# Interface mutations in a minibinder against ribosomal protein L29

Target, 50S ribosomal protein L29 from Thermogemmatispora: MYESEIARLRKRLEDEYEAARRGLTGLAAGAAQHRFITARIRNMERCHKRLAQLVGEERATAIALEVWRAR

Starting binder, 93 residues: SEEHIVELVVELINELSEEIKKEVIKALKKVAESPSKETLEDFRKELERLVKKSGGEEIFRLGILYELVSHRLPEKLLFEVLKKAYEKLEEEQ

Folding the sequences together gives this model.
């Protein structure tokens, strides 16, 4: 098991979620912010898929819930 | 403009699994048809329940939707956004 890669992916997931949250503040200002938020969500999906490959879907889902709760 | 907010809300909901999407649209109908502090709070609680029920990447889409409807917009604008989002989603079904 690649523990350092798991930690890196979790950190990336946290950073992408926070970036999406921050982006909501400017959403009314334009289409660029919509695209920015969508890109953050796509990156979170990629991180989740890789986590699931490494630790399985149940563990990856638990990590995602931890990121959401820590918000 | 609120159009970009409406587009994001519709996109977040449309990319959910059919089971979760149906539950979100059902809850959205209630606040869209009867906008009030109470129906908005019921919608927020339903989104929170669905985040905890869901798995995989759906958590992120539901989570961002939850954030948007919690404290990000003036309440009057939020009701307009939710109503327009519901109307667009109904046209697509």
């Amino acid at each position: 098991m690649y523990e350092s890669e798991i930690a890196r992916l979790r950190k990336r997931l946290e950073d992408e979620y926070e970036a999406a949250r921050r982006g909501l503040t400017g959403l009314a200002a334009g289409a660029a912010q919509h695209r920015f938020i969508t890109a953050r969500i796509r990156n979170m999906e990629r991180c989740h898929k890789r986590l699931a490959q490494l630790v399985g879907e149940e563990r990856a889902t638990a990590i995602a819930l931890e990121v959401w709760r820590a918000r | 403009s609120e159009e970009h907010i409406v587009e994001l809300v519709v996109e977040l909901i449309n990319e959910l699994s059919e089971e979760i999407k149906k539950e979100v649209i059902k809850a959205l109908k209630k606040v869209a048809e009867s906008p009030s502090k109470e129906t908005l709070e019921d919608f927020r609680k339903e989104l929170e329940r669905l985040v905890k029920k869901s798995g995989g990447e759906e958590i992120f889409r539901l989570g961002i939707l939850y954030e948007l409807v919690s404290h990000r917009l003036p309440e009057k604008l939020l009701f307009e956004v939710l109503k327009k989002a519901y109307e667009k989603l109904e046209e697509e079904q």

The site is largely helical. Helix 1 of the binder lies along target residues Leu27 to Arg42. Helix 4 covers a hydrophobic surface that includes target Leu13, Tyr17, Leu24, Ile41 and Met44, bordered by charged side chains, while helix 3 meets target Trp68.

Every structure and binding outcome described here is computed rather than measured. Each candidate is built from and compared with the current lead, initially the starting binder, and only mutations that improve on it are carried forward.

## The hydrophobic centre and its charged border

The E15W variant is predicted to leave the binder about as able to bind the target. Glu15, in binder helix 1, forms a salt bridge with target Arg42 but sits near the like charge of target Glu45. Tryptophan instead rests against target Thr38 and Ile41, and the binder's Glu11 loses its hydrogen bond to Thr38. The gains and losses may cancel.

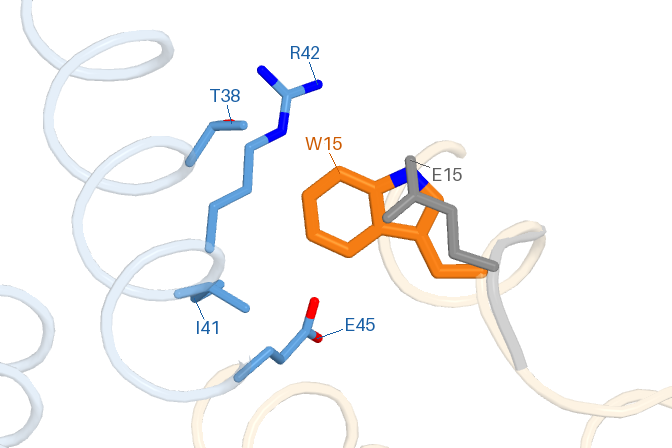
E15W, with the old side chain in gray, the new one in orange, and target Thr38, Ile41, Arg42 and Glu45 in blue. Dashes in these pictures mark polar contacts in a single prediction; the text counts only contacts that most of the models share.

Carrying I5L/E67Y, the binder is expected to bind far worse than the current lead. In helix 1, residue 5 shifts from target Leu27 and Ala28 to Ala29. In helix 4, Tyr67 reaches target Leu24 and Thr25 but gives up the glutamate's salt bridge to target Arg71. The lost charge pair is a plausible cause, although either mutation could be responsible.

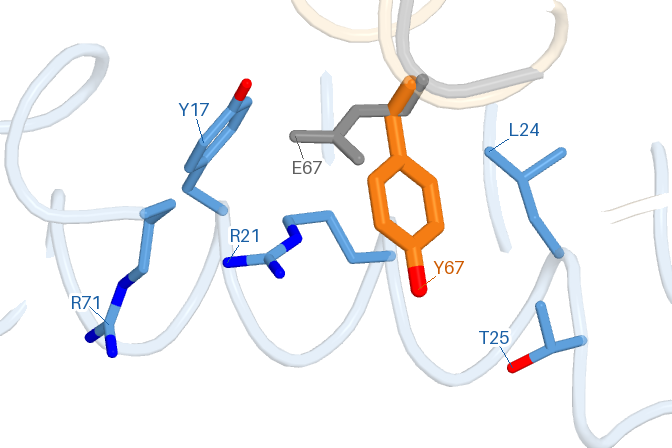
E67Y beside target Tyr17, Arg21, Leu24, Thr25 and Arg71.

The binder bearing I64A is modelled as holding the target less well than the current lead. Ile64 projects from helix 4 into a patch formed by target Tyr17, Ala20, Leu24 and Ile41. Alanine only grazes this patch, probably leaving its hydrophobic surface poorly covered.

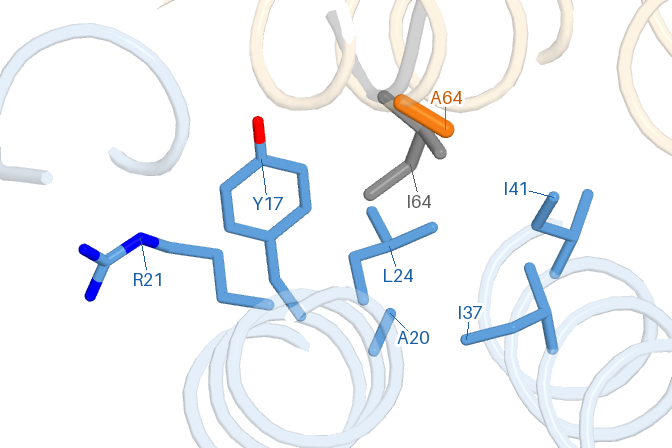
I64A among target Tyr17, Ala20, Leu24 and Ile41.

## Around target Trp68 and Arg71

All told, the V51F variant is predicted to bind more weakly. Both side chains, on binder helix 3, lie against target Trp68, so the larger ring gains no new partner and may fit less comfortably. Binder Glu15 also loses its salt bridge, but E15W tolerates that loss, so the contacts give no clear explanation.

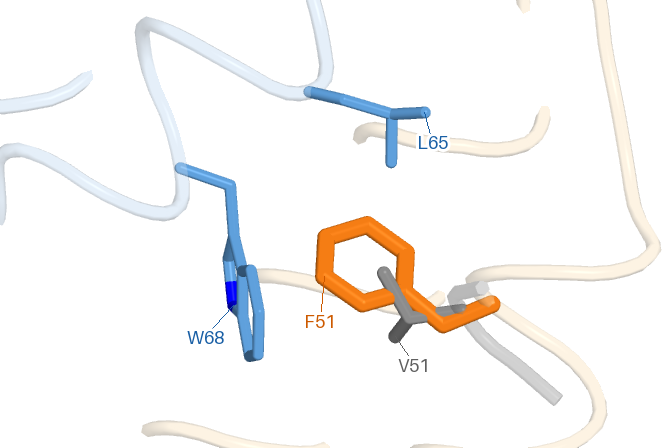
V51F next to target Leu65 and Trp68.

The S54H/E67W variant is computed to leave the binder far less able to bind. In the current lead, loop residue Ser54 just brushes target Thr61, while Glu67 contacts target Arg21 and pairs with Arg71. The candidate cannot be placed reliably on the target, so its contacts are unknown. As with I5L/E67Y, an aromatic ring replaces Glu67, which suggests that the acid matters without isolating its effect.

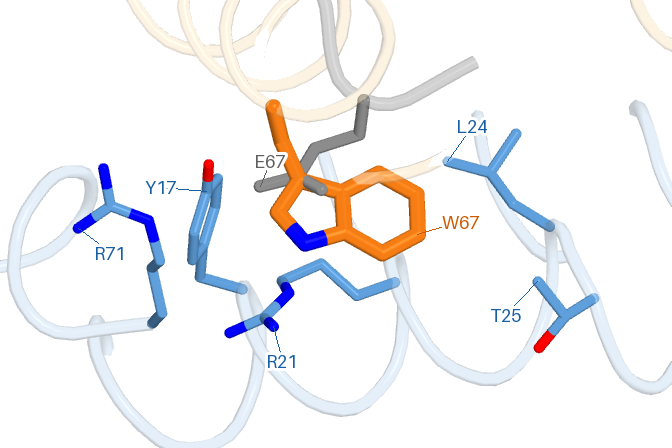
E67W with target Tyr17, Arg21, Leu24, Thr25 and Arg71.

With E48V, the binder is expected to bind much like the current lead. Valine preserves the contact between this helix 3 position and target Trp68, which apparently does not need a negative charge.

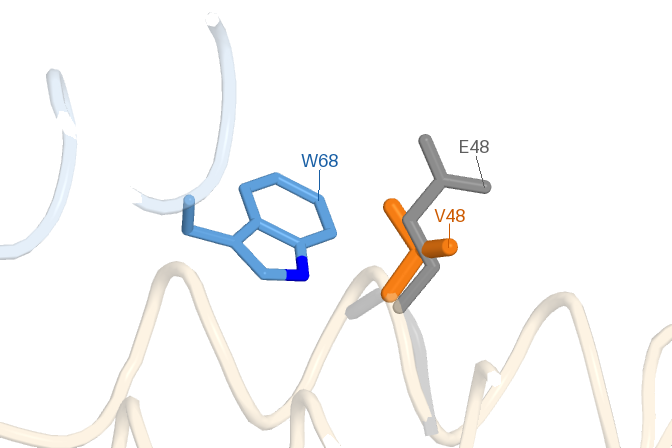
E48V alongside target Trp68.

The binder bearing Y66T is predicted to stick to the target about as well as the current lead. Tyr66, in helix 4, leans on target Trp68, whereas threonine makes no lasting target contact. Binder Lys52 now meets Trp68 and may compensate for the missing ring.

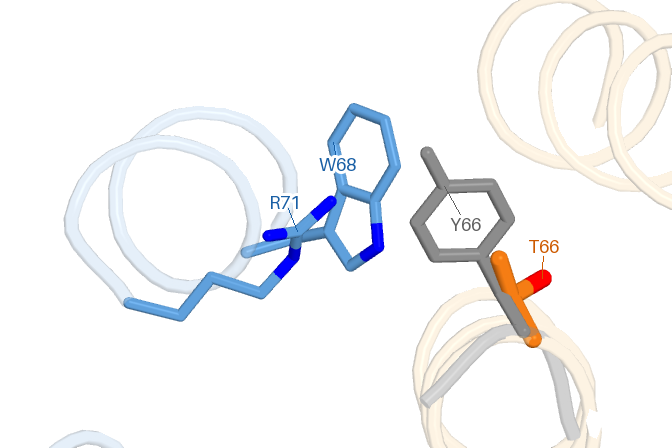
Y66T near target Trp68 and Arg71.

## The binder's amino terminus and the central patch

Overall, the S1K/S54Y variant has weaker computed binding. Binder Ser1 makes a backbone-to-backbone hydrogen bond with target Ala28, a residue that Lys1 scarcely reaches. In the loop before helix 4, Tyr54 finds no stable partner to replace the serine's marginal contact with target Thr61. Neither larger side chain adds an interaction, and their effects cannot be separated.

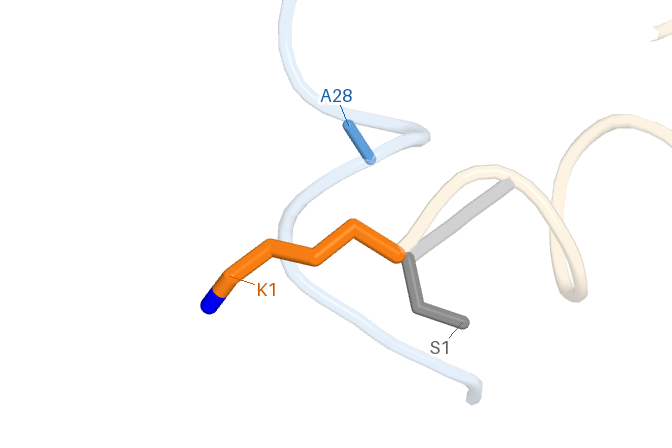
S1K beside target Ala28.

The I64W variant is predicted to leave the binder less able to bind. Tryptophan keeps contact with target Ala20, Leu24 and Ile41, adds Ile37 and hydrogen-bonds to the Ala20 backbone, but loses Tyr17. Binder Ser1 and Ile5 also come away from the target's Leu27–Ala28 segment. Together with I64A, this suggests that the patch suits a medium-sized hydrophobic residue, and that added contacts need not mean a better fit.

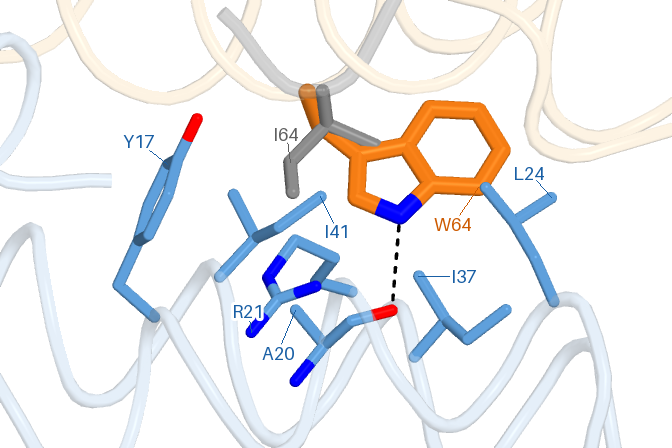
I64W among target Tyr17, Ala20, Leu24, Ile37 and Ile41.

Carrying H4D, the binder is modelled as binding like the current lead. His4, in helix 1, rests on target Gly30 and Ala31, while aspartate only skims the nearby surface. Neighbouring contacts loosen, including the bond from binder Ser1 to target Ala28, but binder Glu11 gains a salt bridge to target Arg42 that may offset them.

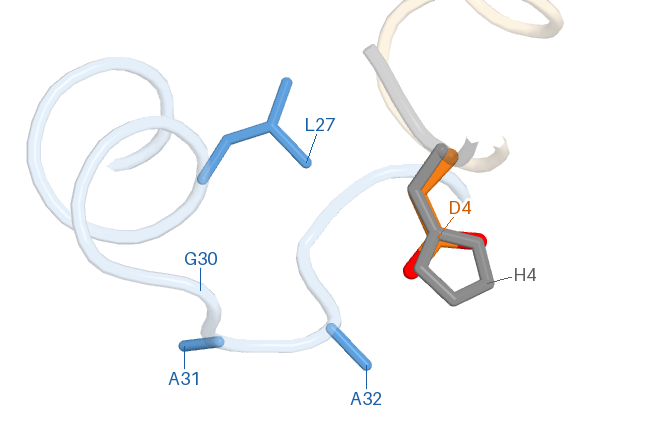
H4D with target Leu27, Gly30, Ala31 and Ala32.

## Binder helix 4 and its surroundings

The binder bearing F60Y is predicted to hold the target better than the current lead. Tyrosine retains the phenylalanine's packing against target Leu13, Met44, His48 and Ala64 and adds a hydrogen bond to His48. The hydroxyl likely helps by engaging the polar member of an otherwise hydrophobic pocket. Binder Lys52 also gains contact with target Trp68. This candidate becomes the current lead.

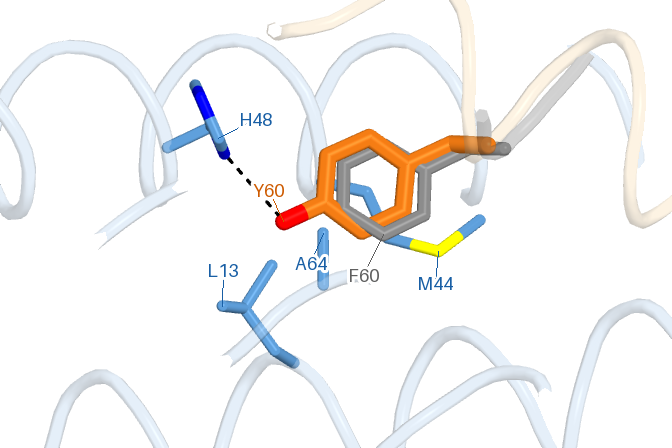
F60Y among target Leu13, Met44, His48 and Ala64.

All told, the L73Y variant is expected to bind more strongly. Leu73, in the loop after binder helix 4, has no persistent target contact, whereas tyrosine hydrogen-bonds to the backbone of target Leu24. Its length and polar tip appear to secure this edge, and binder His71 and His4 gain contacts with target Thr25 and Leu27, respectively. L73Y joins F60Y in the current lead.

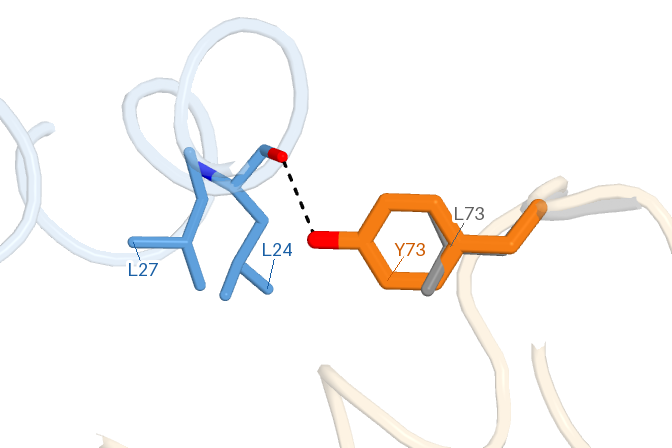
L73Y beside target Leu24 and Leu27.

The E15I/E57I variant is computed to leave the binder less able to bind. Ile15 forfeits the salt bridge to target Arg42 without the packing that tryptophan supplies there. At the start of binder helix 4, Ile57 still touches target Glu45 and His48 but loses the salt bridge to target Lys49. These losses may outweigh relief of the repulsion between binder Glu57 and target Glu45, though neither mutation is tested alone.

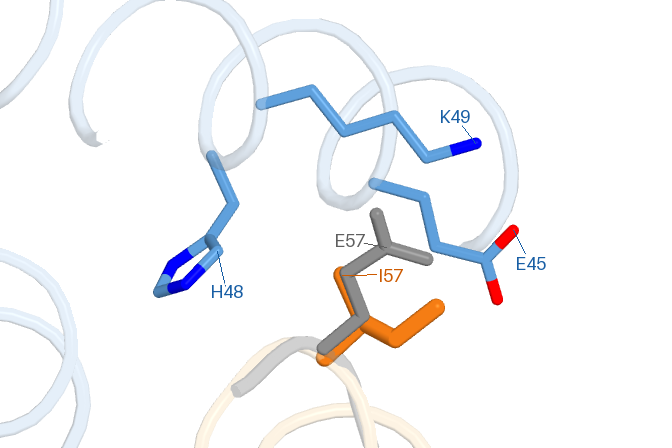
Binder mutation E57I with target Glu45, His48 and Lys49.

With G56V, the binder is predicted to bind worse than the current lead. The backbone of Gly56, in the loop entering helix 4, hydrogen-bonds to target Glu57 and Thr61. Valine keeps the Thr61 bond but merely presses against target Glu57, and binder Ser1 loses its bond to target Ala28. Glycine's small size and flexibility probably let this loop approach closely.

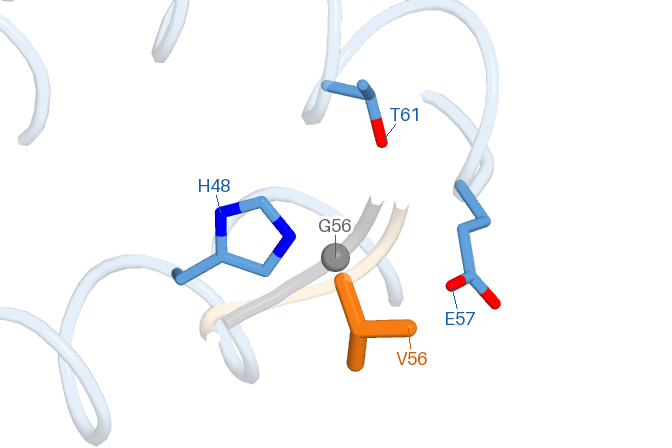
G56V near target His48, Glu57 and Thr61.

The binder bearing V51I/R61W is expected to stick to the target better than the current lead. Arg61, in helix 4, pairs with target Glu45 but lies near the positive charge of target Arg42. Tryptophan removes that repulsion, spreads across target Ile41, Arg42 and Glu45, and hydrogen-bonds to Glu45. Binder Ile51 keeps the valine's contact with target Trp68. The contacts change more at position 61, but the gain can be assigned only to the pair, and both mutations enter the current lead.

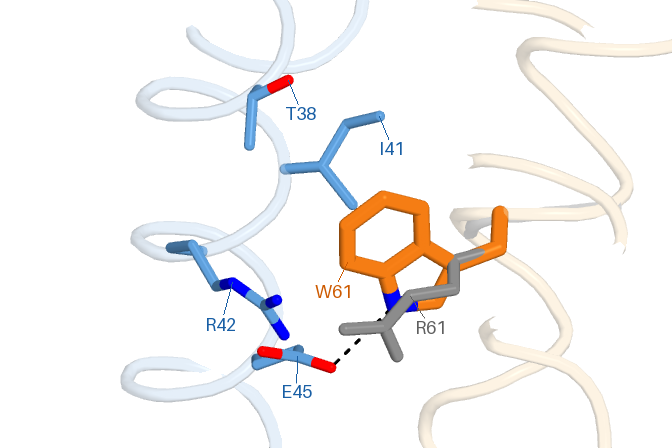
R61W with target Thr38, Ile41, Arg42 and Glu45.

Overall, the Y66L variant has weaker predicted binding. Binder Tyr66 now lies against both Trp68 and Arg71 of the target, which leucine hardly reaches. The binder's amino terminus also slips from target Leu27 and Ala28 toward Ala29. Because Y66T is tolerated in the starting binder, the penalty may reflect the changed background or leucine itself, rather than a strict need for tyrosine.

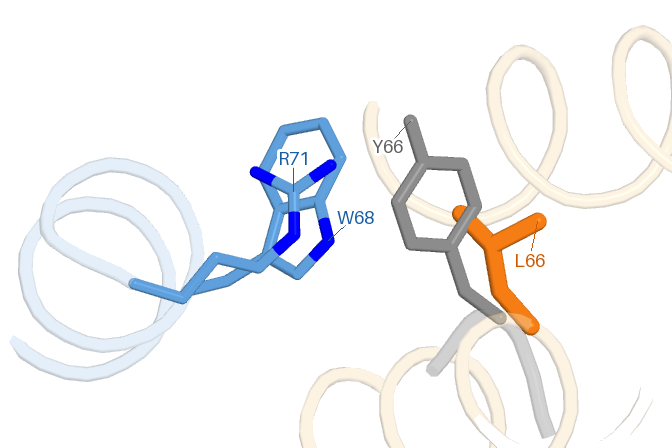
Y66L near target Trp68 and Arg71.

## The whole interface

The best design overall carries V51I/F60Y/R61W/L73Y and is predicted to bind far better than the starting binder.

Final sequence: SEEHIVELVVELINELSEEIKKEVIKALKKVAESPSKETLEDFRKELERLIKKSGGEEIYWLGILYELVSHRYPEKLLFEVLKKAYEKLEEEQ

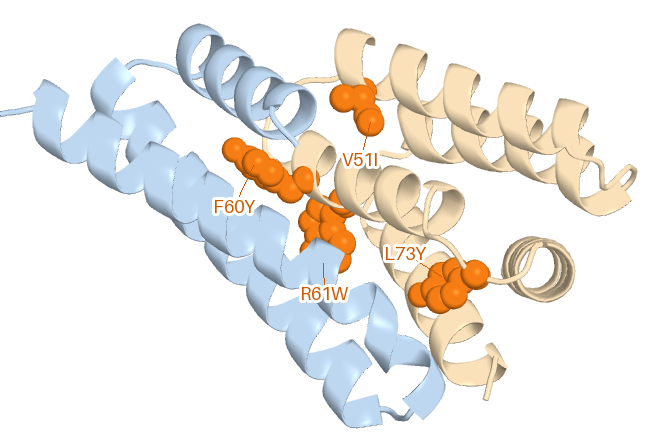
The final complex, with the target in pale blue, the binder in pale orange and the V51I/F60Y/R61W/L73Y side chains as orange spheres.

The predictions favor an interface carried by binder helix 4, with a medium-sized hydrophobic residue such as isoleucine at position 64. Around it, they favor aromatic side chains that also form hydrogen bonds: Tyr60 to target His48, Tyr73 to the backbone of target Leu24, and Trp61 to target Glu45, the last tested only together with Ile51. They support keeping binder Gly56 and, in the final background, Tyr66. Paired mutations argue more tentatively for glutamate at binder positions 57 and 67, facing target Lys49 and Arg71.

Binder positions 4, 15 and 48 each tolerate the single mutation tested. The changes to avoid are a much smaller or larger residue at 64, phenylalanine at 51, valine at 56 and the combinations that enlarge Ser54 or replace Glu67 with an aromatic ring.